A binder for this site on a bacterial DUF3304 domain-containing protein had to cover a β-sheet surface where glycines, which offer little but backbone, lay among aromatic, polar and charged side chains. The starting design was a 63-residue helical minibinder. All structures were computed, and every effect on binding is a prediction drawn from them rather than a measurement.

Target sequence: MRRSIYRLVATPLVLAGALAAGSAHAHFVPAPCDFITGGGWVITDSGAKANFGAHGGCKNGAFWGHVNVVDHSTNPPGHLRSTQITGYLMDPAFPNARDICGIGIINNTFTMRFRVRLEDNGEPGGLDRFGLRLENGFDISTRELGPPGPSGGGGNIQLHKPNPSTTGPSPAPTEAEMCGTVTTP

Starting binder sequence: MDYGLSKEDMMDMLLMAYITYYDLDPDDVDPEEVTKEEFQEALEKFGLGDSEVWQYFLDKLFE

Computed backbone of the complex, before any changes:
């Protein structure tokens, strides 16, 4: 008798991200456009640090910026460097957050799309948040910067006010045109 | 290159701390005009002054 072969009709559908994968996100180029800068670190799910230095925004009718991230979860560390900035997006649910989409290179070897989220949640930078997602499924979900050291917090992020040069492409691209399939981290 | 970064990448990361601290536009900053002391001050203001990684970037850039 093979009672251990009882077929279970289980629906292992994971609702995390899967339901949201088909969900519309109202991320779009801010109007008026602006730019965001930041540097610091976060604690990843492995307990290791990821260091970042990033900026992005609109400049003279185009997207503009640069992204570096060093993830110490592996040996050698993972290093993302942007080679092109393809988008800059606001999440209207979080008006002080911006996403930067682009194409980058990993460890000088693998080219892929990325999406960075930077949140300016005031001063000092301990409430600011950083996230990173790659098109290969790598994810540092958006989280608060690392805890304060003797001189303050784990970095800072600042959303800068619009100025006459902070103009984006016209017409504004869609989220999919800017970021491909990479959703917000 | 302990972290896989070129000097250019390390400069870019340090510049982001400096630019963010001083509320600057990256296009208005000449990286060659920023002193080691100015980078150090920005790092300290952000709580990065004790970070071995960020201090390594600073040391390599100005060695």
């Amino acid at each position: 008798m093979r009672r251990s072969i009882y077929r279970l009709v289980a629906t292992p559908l994971v609702l995390a991200g899967a339901l949201a994968a088909g969900s519309a996100h109202a991320h779009f180029v801010p109007a008026p456009c602006d730019f965001i800068t930041g540097g610091g670190w976060v604690i990843t799910d492995s307990g290791a640090k990821a260091n970042f230095g990033a900026h992005g925004g609109c400049k003279n009718g185009a997207f503009w910026g640069h992204v570096n991230v060093v993830d110490h979860s592996t040996n050698p560390p993972g290093h993302l460097r942007s080679t092109q900035i393809t988008g800059y997006l606001m999440d209207p649910a979080f008006p002080n957050a911006r996403d930067i989409c682009g194409i980058g290179i990993i460890n000088n070897t693998f080219t892929m799309r990325f999406r960075v989220r930077l949140e300016d949640n005031g001063e000092p930078g301990g409430l600011d948040r950083f996230g990173l997602r790659l098109e290969n499924g790598f994810d540092i979900s958006t989280r608060e910067l690392g805890p304060p050291g003797p001189s303050g917090g784990g970095g800072n992020i600042q959303l800068h006010k619009p100025n006459p040069s902070t103009t984006g492409p016209s017409p504004a691209p869609t989220e999919a045109e800017m970021c491909g399939t990479v959703t917000t981290p | 290159m302990d972290y896989g970064l070129s000097k250019e990448d390390m400069m870019d990361m340090l510049l982001m701390a400096y630019i963010t601290y001083y509320d600057l536009d990256p296009d208005d900053v000449d990286p060659e005009e920023v002193t080691k002391e100015e980078f150090q001050e920005a790092l300290e203001k952000f709580g990065l002054g004790d970070s071995e990684v960020w201090q390594y970037f600073l040391d390599k850039l100005f060695e």

The first candidate carried D27→L, in a binder loop where the aspartate had packed against and hydrogen-bonded to target W64. Binding dropped sharply, per the model. No reliable pose was obtained, so the leucine's contacts were unknown, although its side chain could not have preserved the hydrogen bond.

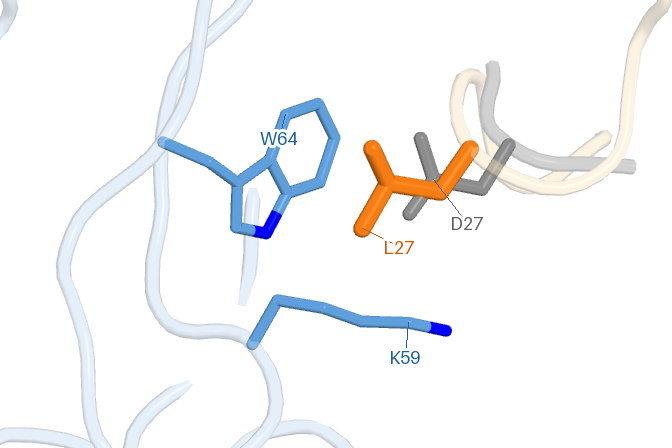
D27→L beside target K59 and W64, with the old side chain gray, the new one orange and target residues blue. Only one of the repeated predictions is pictured each time, with dashes for its possible hydrogen bonds; the discussion ignores those that don't recur across predictions.

Under S51→D, which replaced a binder loop serine with no consistent target contact, predicted binding was much better. The aspartate formed a salt bridge with target K49 and both packed against and hydrogen-bonded to target W41. A carboxylate probably suited these neighboring donors, one of them positively charged. This candidate became the best design so far.

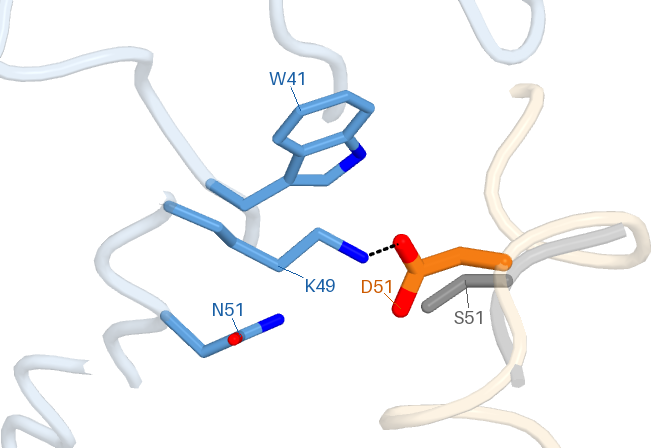
S51→D with target W41, K49 and N51.

M16→G removed a side chain in the binder's first helix that had rested on target G53, A54 and H55. It severely hurt modeled binding. The glycine only grazed target T37, G38 and H55, and binder L5 lost target V70 and H79. Lost packing and glycine's poor helix propensity may both have contributed.

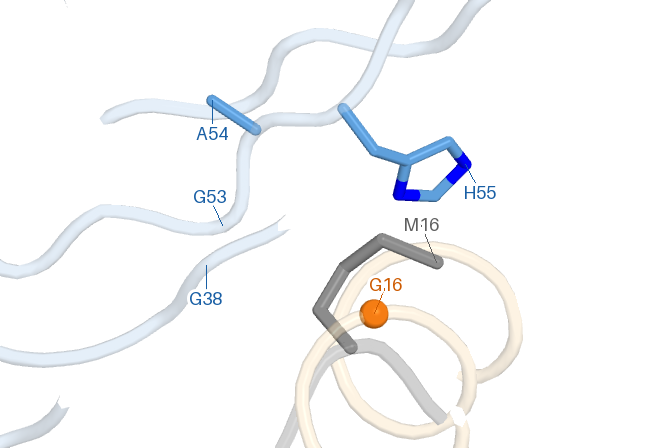
M16→G with target G38, G53, A54 and H55.

For D23→K, at a binder loop aspartate that had hydrogen-bonded to target H160, the model expected binding to rise. The lysine gave up that bond and packed against target Q158. Its longer chain may have fitted better, or it may have eased repulsion within an acidic binder loop. The substitution joined D51 in the best design so far.

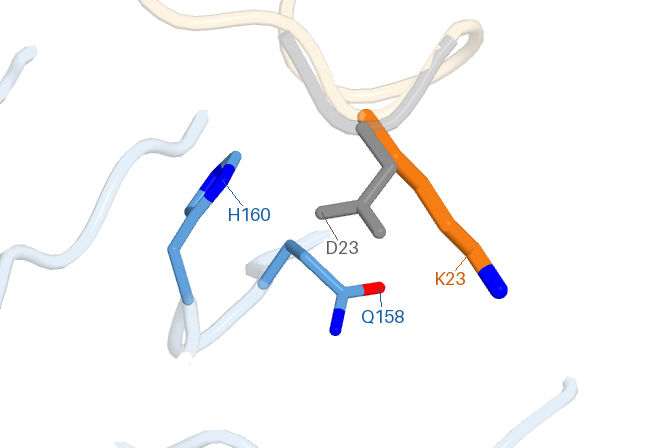
D23→K with target Q158 and H160.

The reversion D51→S removed the binder carboxylate, which now contacted target W41, salt-bridged to K49 and hydrogen-bonded to N51. It was classified as strongly affinity-reducing in the prediction. Serine merely brushed target W41 and N51 and made no salt bridge, supporting a role for the charge even with binder K23 present.

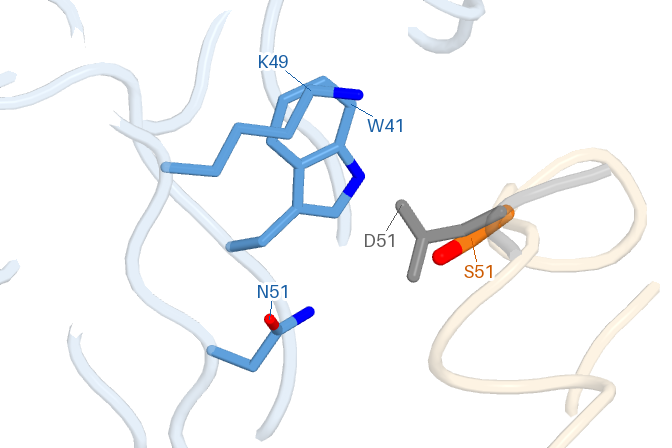
D51→S with target W41, K49 and N51.

Next came D25→E, lengthening a binder loop residue that had packed on target F35 and W64 and paired with K59. Binding dropped, per the model. Glutamate kept the salt bridge and target F35 but lost W64. The extra methylene may have fitted less neatly despite the unchanged charge.

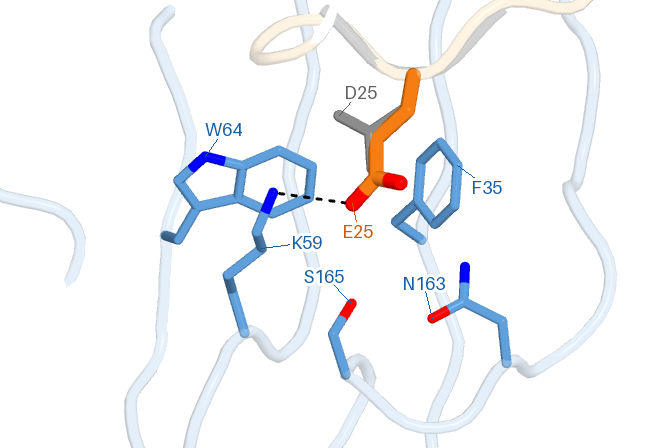
D25→E with target F35, K59 and W64.

Under P26→L, replacing a binder proline that had lain against target H55 and W64, computed binding was much worse. Leucine retained only H55, and both flanking binder aspartates lost interactions with target W64. The proline ring probably held this loop in shape.

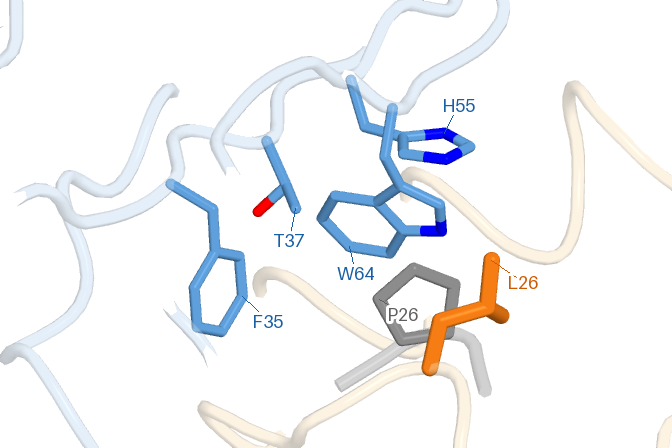
P26→L with target F35, T37, H55 and W64.

D9→Q neutralized a residue in the binder's first helix that had formed a salt bridge with target R81. It hurt predicted binding substantially. Glutamine still touched R81 and hydrogen-bonded to target N68, but a neutral amide apparently could not replace the ion pair.

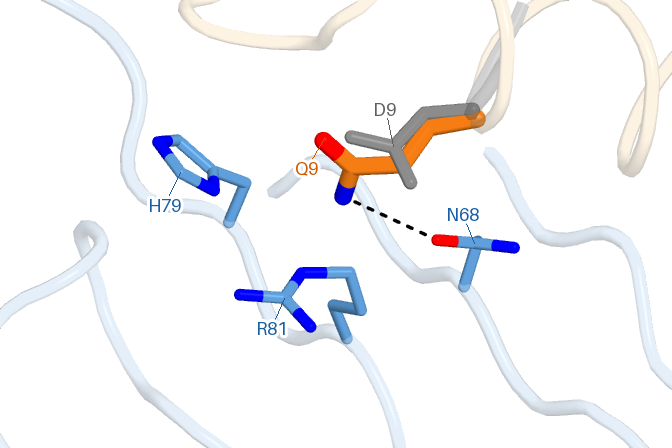
D9→Q with target N68, H79 and R81.

For D51→L, which put a hydrocarbon in place of the binder carboxylate engaging target W41, K49 and N51, the model expected binding to fall steeply. Leucine made no lasting target contact. Similar size was evidently insufficient without charge or hydrogen-bonding ability.

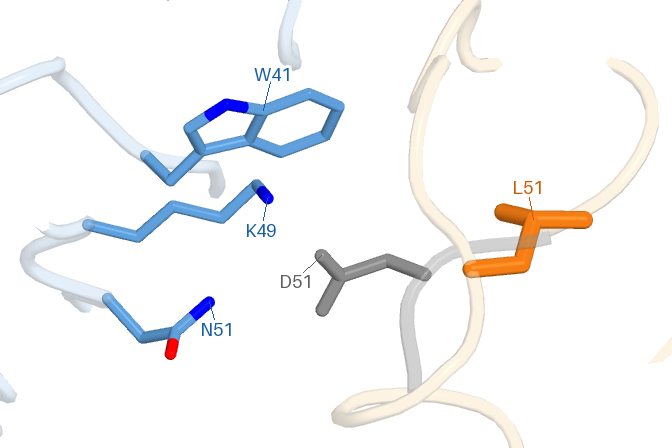
D51→L with target W41, K49 and N51.

F57→P altered a residue in the binder's third helix that had only skimmed target V70. Its predicted classification was strongly affinity-reducing. Proline had no stable target contact, and distant contacts shifted, with binder Y3 losing target H72 and binder I19 losing target T37. Disruption of the helix or the binder's own packing was a likelier cause than loss of the marginal contact.

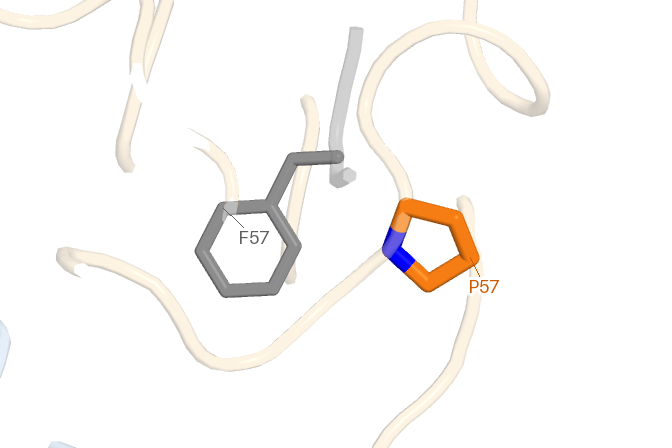
F57→P, with the old binder laid onto the new pose and no target residue close enough to draw.

L48→M was tried at a binder loop leucine seated on target G40, G154 and G155, and modeled binding dropped. Methionine reached target W41 but left G154, while binder D51 lost its hydrogen bond to target N51. The more compact leucine probably matched this glycine-lined patch better.

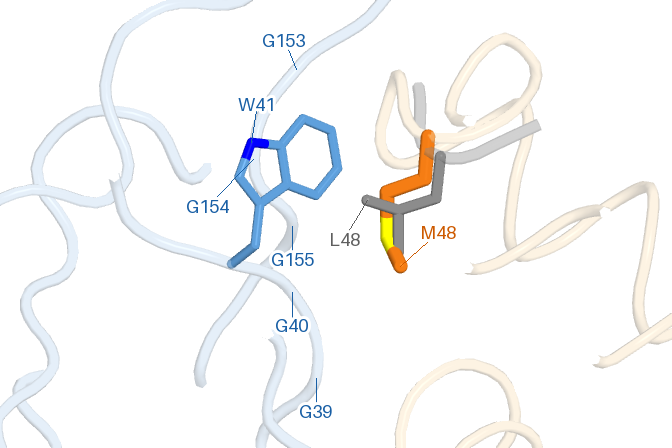
L48→M with target G40, W41, G154 and G155.

Under M16→L, exchanging the binder methionine over target G53, A54 and H55 for a branched side chain, predicted binding was much worse. Leucine kept those contacts and added target T37, while binder T20 stopped packing on target G38. The contacts alone hardly explained so large an effect, but leucine's forked end may have sat poorly against the sheet.

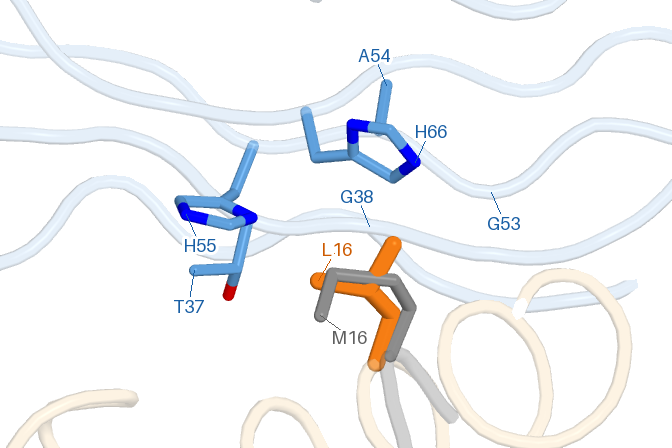
M16→L with target T37, G53, A54 and H55.

D9→H placed an imidazole where the binder aspartate had paired with target R81. It greatly weakened computed binding. Histidine packed against R81 without a salt bridge, which, together with the glutamine result, suggested a need for negative charge.

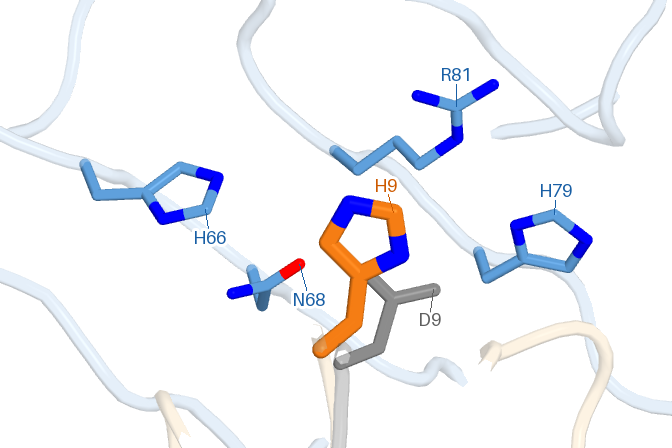
D9→H with target N68, H79 and R81.

For L48→F, enlarging the binder residue on target G40, G154 and G155, the model expected a large fall in binding. The ring contacted target W41, G154 and G155 but not G40, and binder W54 lost its hydrogen bond to the G40 backbone. Like methionine, phenylalanine seemed to disturb a neighboring polar interaction.

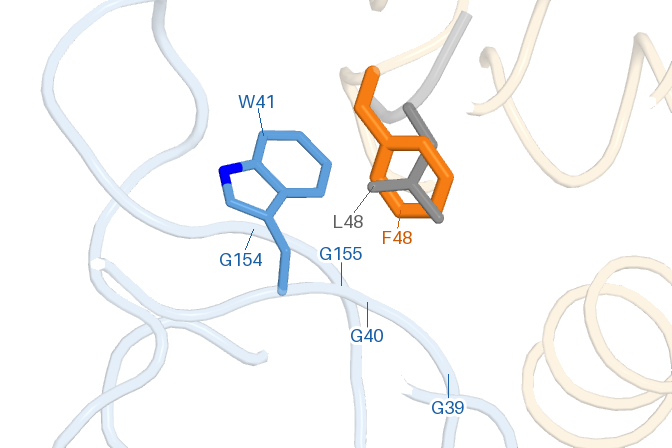
L48→F with target G40, W41, G154 and G155.

G47→A added a methyl group at a binder loop position that had no persistent target contact in the best design so far. It was classified as roughly affinity-neutral by the model. Alanine touched target P148, so there was apparently room for it but little to gain. Binder D25 lost target W64 here too, suggesting that this contact alone did not decide outcomes. Glycine was retained.

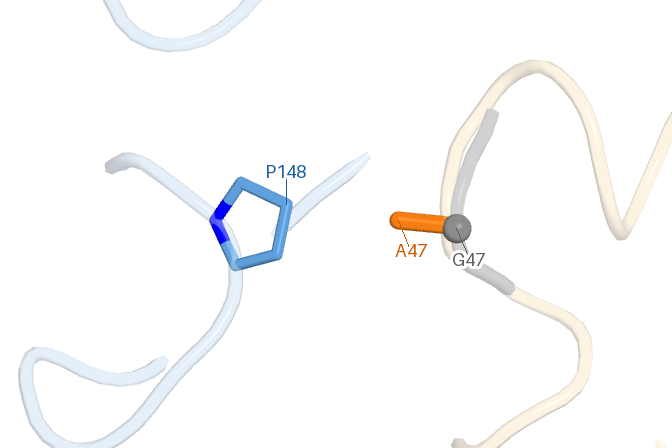
G47→A with target P148.

Another candidate tried D51→I at the binder aspartate contacting target W41, K49 and N51; binding dropped sharply, per the model. Isoleucine packed on target W41 and G149 but made neither the salt bridge nor the hydrogen bond. Nonpolar contact apparently could not compensate for them.

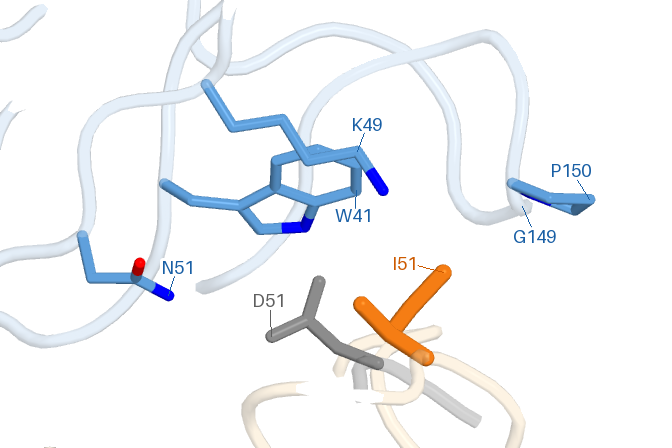
D51→I with target W41, K49, N51 and G149.

Under M16→H, again replacing the binder methionine on target G53, A54 and H55, predicted binding was essentially unaffected. Histidine preserved that packing and hydrogen-bonded to both the side chain and backbone of target H55. Its flat ring may have fitted where leucine had not, with the new bonds offsetting the cost of burying a polar group. Methionine was retained.

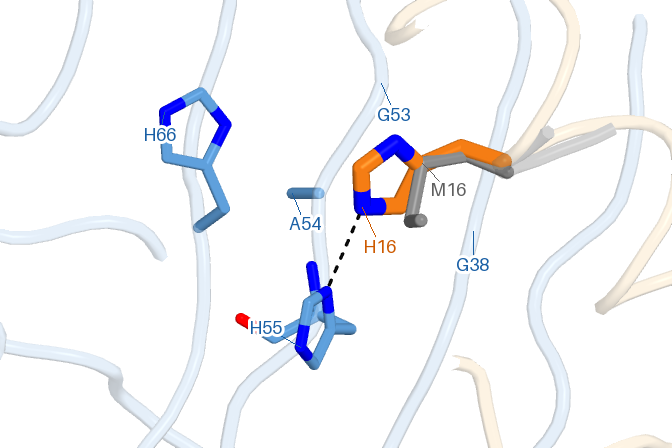
M16→H with target G53, A54 and H55.

The best design overall carried D23→K/S51→D. It had a confidently modeled interface and was predicted to bind far better than the starting design.

Final binder sequence: MDYGLSKEDMMDMLLMAYITYYKLDPDDVDPEEVTKEEFQEALEKFGLGDDEVWQYFLDKLFE

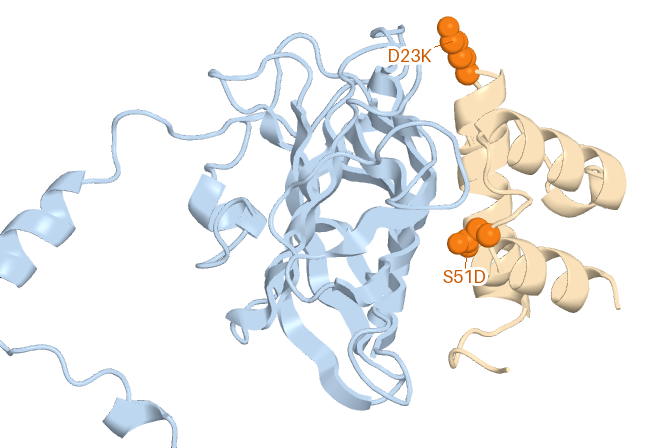
The final complex, with the target pale blue, the binder pale orange and side chains that differ from the start as orange spheres.

Taken together, the predictions favored well-placed carboxylates around a closely fitted center. Aspartate was preferred at binder position 51, facing target K49, W41 and N51, and at position 9, facing target R81. Binder D25, P26 and D27 suited the region around target K59 and W64, whereas nearby position 23 favored lysine over aspartate, beside target Q158.

Over the glycine-rich surface, shape appeared to matter more than hydrophobicity alone. The predictions favored methionine or histidine at binder position 16, on target G53, A54 and H55, and leucine at position 48, on target G40, G154 and G155. Binder M13, T20 and W54 also lay against the sheet, but were not varied. The modeled results argued against removing the charge at binder positions 9, 27 or 51, lengthening D25, replacing P26 with leucine, using glycine or leucine at 16, using methionine or phenylalanine at 48, and placing proline at 57 in the third helix.